Changing a minibinder one step at a time against the jockey RNA-directed DNA polymerase

The target is the RNA-directed DNA polymerase from the mobile element jockey of the spider Trichonephila clavipes, possibly one domain of it.

Target sequence: MFADDIAVISQNKRFSVVISNLQHYISLLELWLNDWKVKVNASKSACLMFARRSQLPVGLTPVTIFGQPVPWVNVAKYLGLFLDAKLTFAYHIEQTRKKAIAVHAMLKKLISRRSKLAIRHKVLLYKSIIRPVMCYGSQIFGSAGMCHLKKLHALTNSFLRQIVNAPWFIRNEVIYRDLKIKPFLPHIKDLSKRFFNKLPNVPNELISNQPAYDPAVPSSQKRPRALLDHDFISFPQAKRLRA

Starting binder sequence: MVSFGAEGDTLELEVEDEDGDRVVLRVPFDELEDDEDDEDEDDEEAAVRVRAILLSKLLDLGKSSEEELKVIFTIALGNPEVIDRAVEAVRRRR

The predicted pose of the binder on its target:
Amino acid sequence: MFADDIAVISQNKRFSVVISNLQHYISLLELWLNDWKVKVNASKSACLMFARRSQLPVGLTPVTIFGQPVPWVNVAKYLGLFLDAKLTFAYHIEQTRKKAIAVHAMLKKLISRRSKLAIRHKVLLYKSIIRPVMCYGSQIFGSAGMCHLKKLHALTNSFLRQIVNAPWFIRNEVIYRDLKIKPFLPHIKDLSKRFFNKLPNVPNELISNQPAYDPAVPSSQKRPRALLDHDFISFPQAKRLRA
Amino acid sequence: MVSFGAEGDTLELEVEDEDGDRVVLRVPFDELEDDEDDEDEDDEEAAVRVRAILLSKLLDLGKSSEEELKVIFTIALGNPEVIDRAVEAVRRRR
């Protein structure tokens, strides 16, 4: 159940137990909200049932808060991420593509083939303004299937090809080498490595005491660190270049 | 309303202020580049530094219009939806 900045999670093998436990936790939350005289709008709240491999039951029993029904949805937005029932992140990735295309359009006069800017300045704008849009939340949506992640990868290749005015026969590997830029997939893998490597050093003990990533242990396909299991082709480190 | 442009080696951001006047922020690209030692700074650190420089310049121009807040947070966070929430919070104070 998602409402404003509040998320309530219930987990069980049986959907009926998930719902009954969730309703119980909401009843406890209602007591707390009453004590602090806080109102929650049930119609602006959402419930999402996660089931990657199971069929979702038809006609889920409505969950209520203060006697008002909370709608069951197929996609819920939380902390800037779109979460879907199967945790595919397909919807989130498509929304991210649309945002990246819009930001690229805002910059088109500066980074297009007809712009007089030096290539190094076009790359700086790409890395600093466009690419961060596509990388937001990649530590979480990086567990998506490769077919979805490749859509963002392909979009970045299109942007880079426009920056260098590459004809169709020039391979992306040549562009990466010439621009000294990581491809998108290795880049988000590095972002995930930095994120998970910093967790032991966070002052909050609930966060810092999470188990370390162990590549020798067989991963379940539901682990948030699944992106680290992929072995992408390494690219040479950047050398000093003058464009 | 925000638009991006360039004049020579200078990045231009055009922002419409509360009075409807256009304000143009001009930042030379050499201020955005690492002009000392660029091989020790990785791409993510450089992107954060560039966003921090642009944010600082925008804050120096002045304040608190909805459009200025959107530009500030778009550059700083890379997520305009966070900016919409921040703008809405500012509106509730008025």
């Amino acid at each position: 159940m998602f409402a404003d900045d509040i998320a309530v999670i219930s987990q069980n093998k049986r959907f009926s137990v998930v719902i009954s436990n969730l309703q119980h936790y909401i009843s406890l939350l209602e007591l707390w909200l009453n004590d602090w005289k806080v109102k929650v709008n049930a119609s602006k709240s959402a419930c999402l049932m996660f089931a990657r491999r199971s069929q979702l039951p038809v006609g889920l029993t409505p969950v209520t808060i203060f006697g008002q029904p909370v709608p069951w949805v197929n996609v819920a937005k939380y902390l800037g991420l779109f979460l879907d029932a199967k945790l595919t992140f397909a919807y989130h990735i498509e929304q991210t593509r649309k945002k990246a295309i819009a930001v690229h359009a805002m910059l088109k006069k500066l980074i297009s083939r007809r712009s007089k800017l030096a290539i190094r300045h076009k790359v700086l704008l790409y890395k600093s303004i466009i690419r961060p849009v596509m990388c937001y939340g990649s530590q979480i949506f990086g567990s998506a299937g490769m077919c979805h992640l490749k859509k963002l990868h392909a979009l970045t290749n299109s942007f880079l090809r426009q920056i260098v005015n590459a004809p169709w026969f020039i391979r992306n590997e040549v562009i990466y080498r010439d621009l000294k830029i990581k491809p998108f997939l290795p880049h988000i893998k590095d972002l995930s490595k930095r994120f998970f490597n910093k967790l032991p050093n966070v002052p909050n003990e609930l966060i810092s005491n999470q188990p370390a990533y162990d590549p020798a242990v067989p991963s379940s396909q539901k682990r948030p660190r699944a992106l680290l299991d992929h072995d992408f082709i390494s690219f040479p480190q950047a050398k000093r270049l003058r464009a | 309303m925000v638009s991006f442009g360039a004049e020579g080696d200078t990045l231009e951001l055009e922002v419409e202020d509360e009075d409807g006047d256009r304000v143009v922020l001009r930042v030379p690209f050499d201020e955005l580049e690492d002009d000392e030692d660029d091989e020790d700074e990785d791409d993510e650190e450089a992107a954060v530094r560039v966003r921090a420089i642009l944010l600082s310049k925008l804050l120096d121009l002045g304040k608190s219009s909805e459009e200025e807040l959107k530009v500030i947070f778009t550059i700083a966070l890379g997520n305009p939806e966070v900016i919409d929430r921040a703008v809405e919070a500012v509106r509730r104070r008025r």

Every structure here is a computer prediction, and so is every rise or fall in binding; nothing was measured in the lab, and whether any of these designs really binds is unknown.

Problem: In the starting design, the binder's Phe29 sits in a loop and lies against the target's Leu117, His121 and Leu125. The variant has histidine in place of Phe29. Can a smaller, more polar ring fill the same spot?

Solution: Computed binding goes down, and the starting design remains the running best. The model gives no trustworthy placement for His29, so its new contacts can't be read. A likely reason is that histidine is less greasy than phenylalanine and suits the two leucines less well.

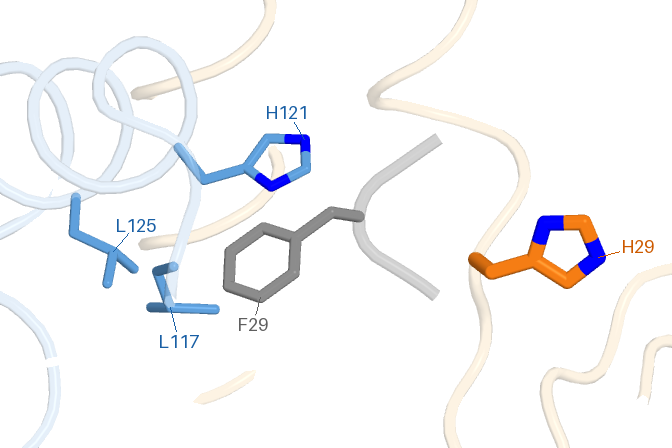
Histidine in place of the binder's Phe29, laid onto the earlier design's pose, with the old side chain gray, the new one orange and the target's Leu117, His121 and Leu125 blue. The close-ups each come from a single predicted structure, whose polar contacts are dashed; the text counts only contacts that most of the models share.

Problem: Ala47, on the binder's first helix, makes only light contact with the target's Lys127 and Ser128. What happens with asparagine in place of Ala47, which adds both bulk and polarity?

Solution: This mutation is not kept, because computed binding goes down. Asn47 has no reliable modelled position. Perhaps the larger side chain is hard to fit where the helix runs close to the target.

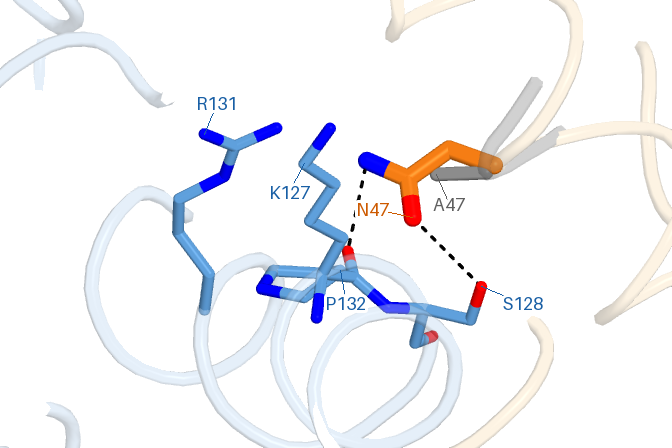
Asparagine in place of the binder's Ala47, with the target's Lys127, Ser128, Arg131 and Pro132.

Problem: Asp38 lies in an acidic loop of the binder and has no lasting contact with the target. The variant puts arginine in place of Asp38, reversing the charge. Does a residue that touches nothing matter?

Solution: Computed binding goes up by a large margin, and the variant becomes the running best. Yet Arg38 has no lasting target contact either. The binder's predicted pose shifts, and Phe4 no longer rests on the target's Ile129. The contacts don't explain the gain.

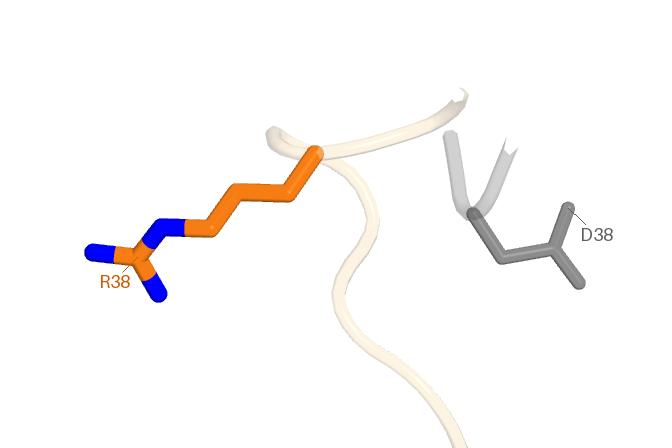
Arginine in place of the binder's Asp38, with the old binder laid onto the new pose; no target residue is close enough to be drawn.

Problem: On the first helix, the binder's Val50 nestles against the target's Leu124 and Ser128. Serine in place of Val50 is slightly smaller and carries a hydroxyl. Would that polar group be welcome beside Ser128?

Solution: It appears not: computed binding goes down sharply, and Val50 stays. The model can't place Ser50 with confidence. Serine gives up most of the greasy surface that valine offers Leu124, which probably outweighs any benefit near Ser128.

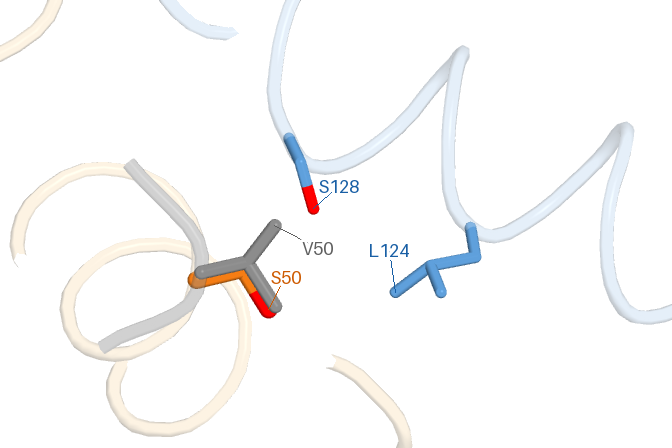
Serine in place of the binder's Val50, with the target's Leu124 and Ser128.

Problem: Two loop mutations come together here: leucine in place of Phe29, and glycine in place of Glu33. Phe29 covers the target's Leu117, His121 and Leu125, while Glu33 forms a salt bridge with Arg120 and a hydrogen bond to His121. How does the pair fare?

Solution: With both changes, computed binding goes down sharply, so neither is carried forward. Neither new residue has a dependable placement. The pair removes an aromatic ring and a negative charge at once, and either loss could contribute; this variant can't say how much belongs to each.

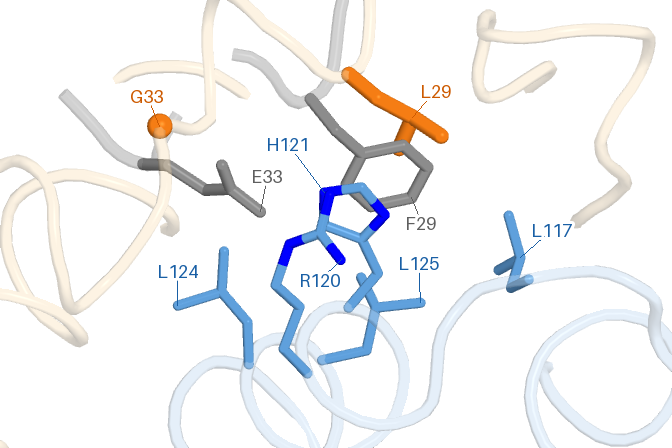
Leucine in place of the binder's Phe29 and glycine in place of its Glu33, with the target's Leu117, Arg120, His121, Leu124 and Leu125.

Problem: Glu44, on the binder's first helix, hydrogen-bonds to the target's His187 and also lies against Leu191 and Arg194. The variant has lysine in place of Glu44. What does a positive charge do here?

Solution: There is a sharp drop in computed binding, and the running best is unchanged. Lys44 has no clear modelled position. The likely trouble is charge: lysine would sit near Arg194, a residue that glutamate can attract and lysine should repel.

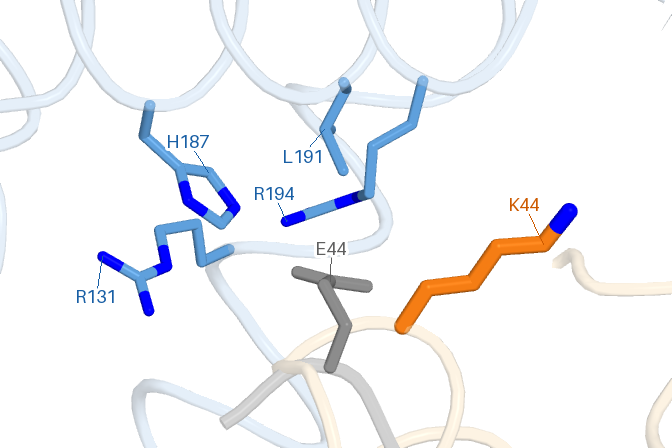
Lysine in place of the binder's Glu44, with the target's Arg131, His187, Leu191 and Arg194.

Problem: Next come phenylalanine in place of Ala6 and glutamine in place of Ile72. Ala6, on the binder's first strand, only grazes the target's Leu110 and Leu117. Ile72, on the second helix, has no lasting target contact. What might the pair do?

Solution: Computed binding goes up, and both mutations enter the running best. Phe6 now covers Leu110, Lys116 and Leu117, while the binder's Phe4 and Leu11 also come to rest on Leu110. Gln72 still touches nothing on the target. The added greasy surface at position 6 is a plausible cause, but the mutations came together and the credit can't be divided.

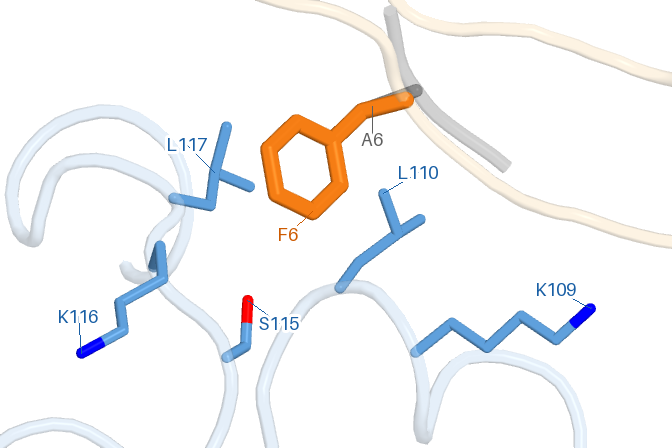
Phenylalanine in place of the binder's Ala6, with the target's Lys109, Leu110, Ser115, Lys116 and Leu117.

Problem: This variant has glutamate in place of Asp42 and threonine in place of Ala47. Asp42, in a loop, forms a salt bridge with the target's Arg194; Ala47 now rests on Ser128. Glutamate keeps the charge on a longer arm, and threonine is bulkier than alanine. Is either change harmless?

Solution: The two together send computed binding down sharply, and both are dropped. Neither new side chain is placed with confidence. Extra size at position 47 may again be a problem, though the longer acid at position 42 could share the blame.

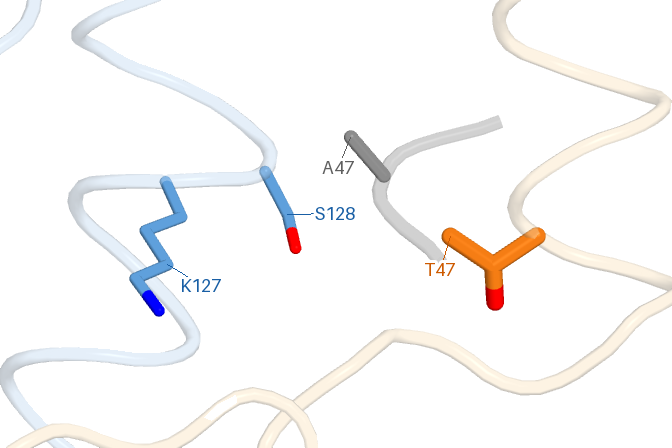
Threonine in place of the binder's Ala47, laid onto the earlier design's pose, with the target's Lys127 and Ser128.

Problem: Glycine in place of Glu33 returns, now with aspartate in place of Glu81. Glu33 still pairs with the target's Arg120 and hydrogen-bonds to His121; Glu81, on the third helix, has no lasting target contact. Can the binder spare the side chain at position 33?

Solution: Computed binding barely moves, and the running best stands. Gly33 makes no lasting contact, but the pose shifts: Asp81 rests on Tyr136, and the binder's Asp9 hydrogen-bonds to His121. Meanwhile Asp42 loses its salt bridge with Arg194. The gains and losses may roughly cancel.

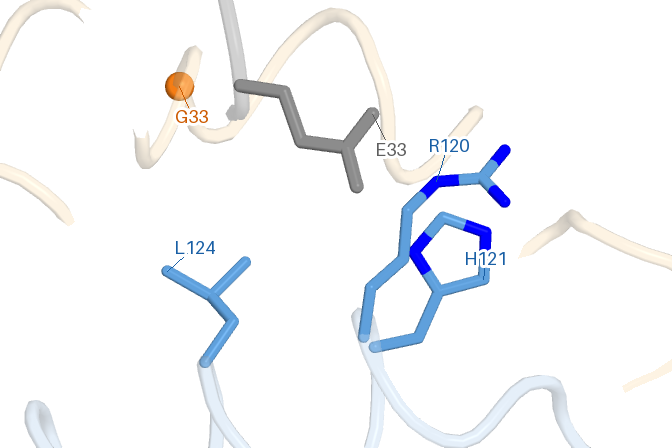
Glycine in place of the binder's Glu33, with the target's Arg120, His121 and Leu124.

Problem: The side chain of Arg51, on the binder's first helix, hydrogen-bonds to the backbone of the target's Ser128 and lies against Ser128 and Pro132. The variant has glutamine in place of Arg51, which is shorter and uncharged. Is the positive charge needed?

Solution: Computed binding goes up, and Gln51 joins the running best. It keeps the hydrogen bond to the backbone of Ser128 and now rests on Ile129. The pose also shifts, with Ile75 gaining a backbone hydrogen bond to Lys99. One likely reason is that losing a positive charge eases repulsion near the target's Lys127 and Arg131.

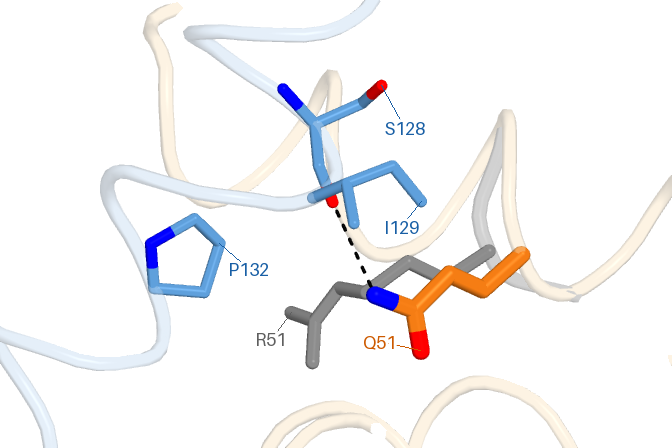
Glutamine in place of the binder's Arg51, with the target's Ser128, Ile129 and Pro132.

Problem: Ala47 now lies against the target's Ser128 and Pro132. What if isoleucine, large and greasy, stands in place of Ala47?

Solution: Ile47 touches more of the target, reaching Lys127 as well as Ser128 and Pro132, yet computed binding goes down sharply. Alanine is retained. Elsewhere, Asp43 loses its contact with Arg131 and Gln51 its contact with Ile129. The bulkier side chain probably crowds the helix and disturbs its neighbors.

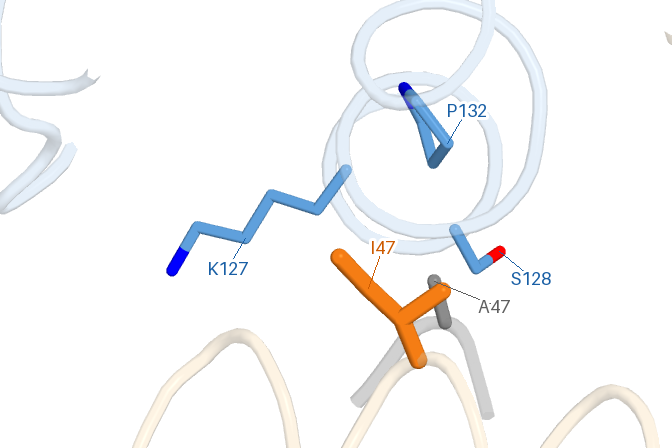
Isoleucine in place of the binder's Ala47, with the target's Lys127, Ser128 and Pro132.

Problem: Position 38 comes up again, with aspartate in place of Arg38, restoring the starting residue in the present design. Arg38 has no lasting target contact. Does the arginine still matter now that other residues have changed?

Solution: Computed binding is essentially level, and the running best keeps Arg38. Asp38 touches nothing on the target either. The value of arginine here seems to depend on the rest of the design, and the contacts don't show why.

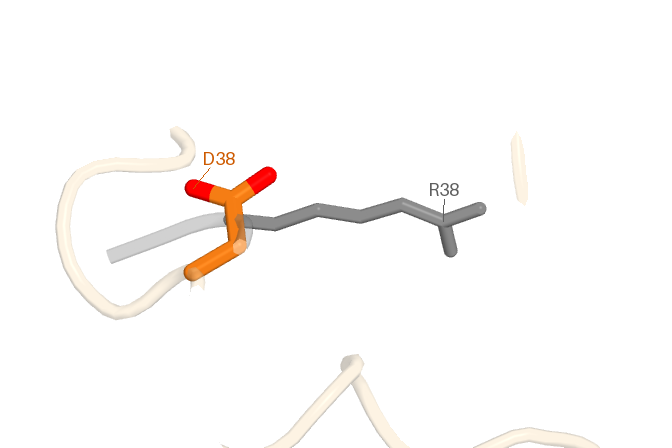
Aspartate in place of the binder's Arg38; no target residue is close enough to be drawn.

Problem: Phe6 covers the target's Lys109, Leu110 and Leu117. With isoleucine in place of Phe6, the side chain stays greasy but loses its ring. Is the ring essential?

Solution: There is no real change in computed binding, so Phe6 stays by default. Ile6 rests on the same three target residues, and Phe29 adds a contact with Leu110. Greasy bulk, rather than aromaticity, seems to be what counts at this position.

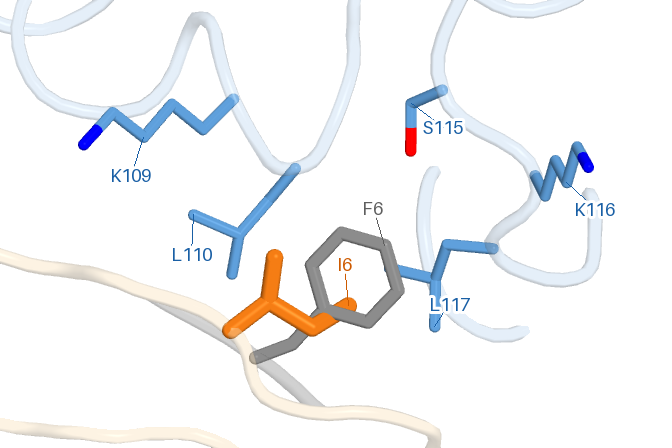
Isoleucine in place of the binder's Phe6, with the target's Lys109, Leu110, Ser115, Lys116 and Leu117.

Problem: Glu33 holds a salt bridge with the target's Arg120 and a hydrogen bond to His121, which it also lies against. Aspartate in place of Glu33 has the same charge on a shorter arm. Can it do the same job?

Solution: Computed binding holds steady, and Glu33 remains in the running best. Asp33 keeps the hydrogen bond to His121 and adds contact with Leu124, but the salt bridge with Arg120 is gone. The shorter side chain probably reaches less far, at no visible cost.

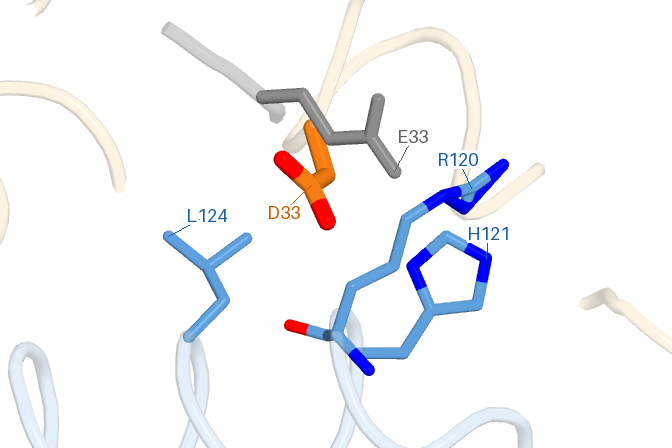
Aspartate in place of the binder's Glu33, with the target's Arg120, His121 and Leu124.

Problem: Isoleucine in place of Phe6 now comes with tyrosine in place of Val48. Phe6 covers Lys109, Leu110 and Leu117 on the target; Val48, on the binder's first helix, has no lasting target contact. What does the second mutation add?

Solution: Computed binding goes down sharply, and both changes are left out. The pose shifts, Ile6 keeps only Leu117, and Ile75 loses its backbone hydrogen bond to Lys99. Since isoleucine at position 6 alone makes no real difference, the harm points to Tyr48 or to the combination. Tyr48 touches nothing on the target, so its bulk may disturb the binder itself.

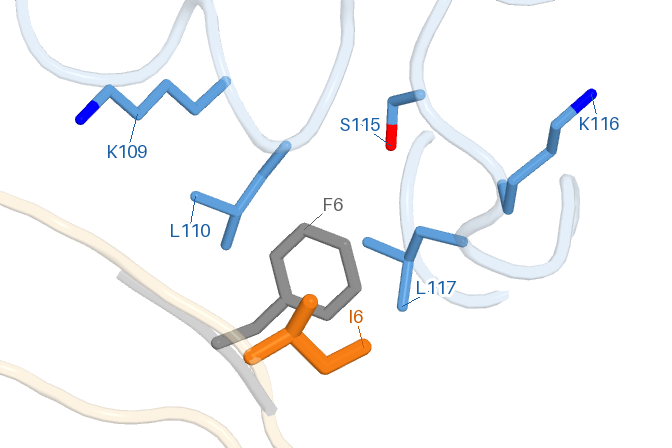
Isoleucine in place of the binder's Phe6, with the target's Lys109, Leu110, Ser115, Lys116 and Leu117.

Problem: Asn79 sits in a binder loop, where its side chain hydrogen-bonds to the backbone of the target's Pro132 and lies against Pro132 and Tyr136. Would tryptophan in place of Asn79 gain from its broad aromatic surface?

Solution: Computed binding goes down, and Asn79 is kept. Trp79 still rests on Pro132 and Tyr136, but the hydrogen bond is lost. So is the one from Gln51 to the backbone of Ser128. Tryptophan's size and weaker polarity are probably a poor trade here.

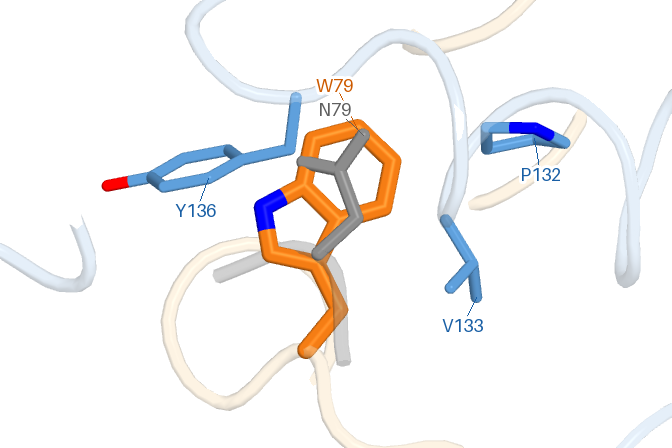
Tryptophan in place of the binder's Asn79, with the target's Pro132, Val133 and Tyr136.

Problem: Leu77, on the binder's second helix, lies against the target's Ile129. The variant has glutamate in place of Leu77. Could an acid find a partner in nearby Lys99?

Solution: No such partnership appears, and computed binding goes down sharply. Glu77 only skims Lys99, Val103 and Val133, while Ile75 and Ala76 lose their backbone hydrogen bonds to Lys99. A charged side chain probably fits poorly where leucine met a greasy isoleucine. The running best keeps Leu77.

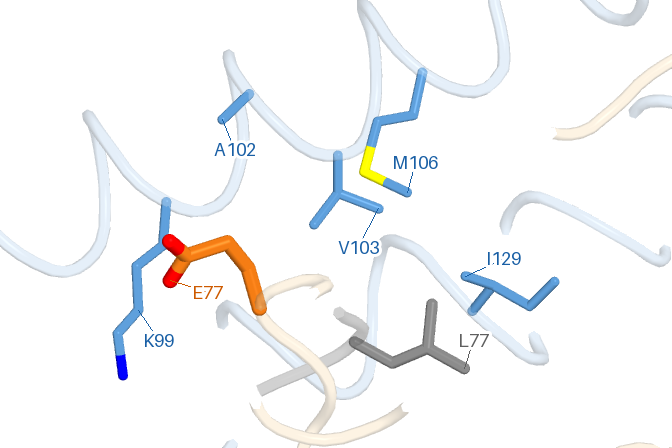
Glutamate in place of the binder's Leu77, with the target's Lys99, Ala102, Val103, Met106 and Ile129.

The best design overall is therefore the one that gained Gln51. It carries four mutations relative to the start: Phe6, Arg38, Gln51 and Gln72. Its computed binding is far above the starting design's.

Final binder sequence: MVSFGFEGDTLELEVEDEDGDRVVLRVPFDELEDDEDREDEDDEEAAVRVQAILLSKLLDLGKSSEEELKVQFTIALGNPEVIDRAVEAVRRRR

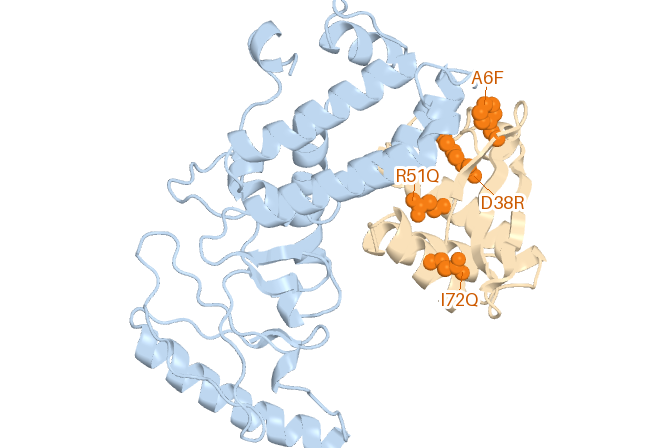
The whole final complex, with the target in pale blue, the binder in pale orange and the side chains that differ from the start as orange spheres.

What does this target want from a binder? The predictions favor greasy side chains over its greasy patches: phenylalanine at position 29 near Leu117 and Leu125, valine at 50 against Leu124, and leucine at 77 against Ile129. Position 6 accepts phenylalanine or isoleucine over Leu110 and Leu117, though its original gain came jointly with Gln72.

The target's basic residues favor acids opposite them. Glu44 faces Arg194, and lysine there is predicted to be costly. Asp42 and Asp43 form modelled salt bridges with Arg194 and with Lys127 and Arg131, but neither was tested alone. Glu33 looks more adaptable, since aspartate does as well, and so does glycine when paired with Asp81.

Where the binder's helix runs close to the target, the predictions favor small alanine at 47; asparagine and isoleucine both do worse there, as does threonine alongside the Asp42 change. Polar side chains suit positions 51 and 79, where glutamine and asparagine hydrogen-bond to the target's backbone. Arg38 helped greatly at first and made no difference later, so its benefit should not be assumed to carry over to another design.

The things to avoid are extra bulk at 47, polar or charged replacements at 50 and 77, and positive charge at 44. More contact is not always better: Ile47 touches more of the target than alanine does, and is still predicted to bind less well.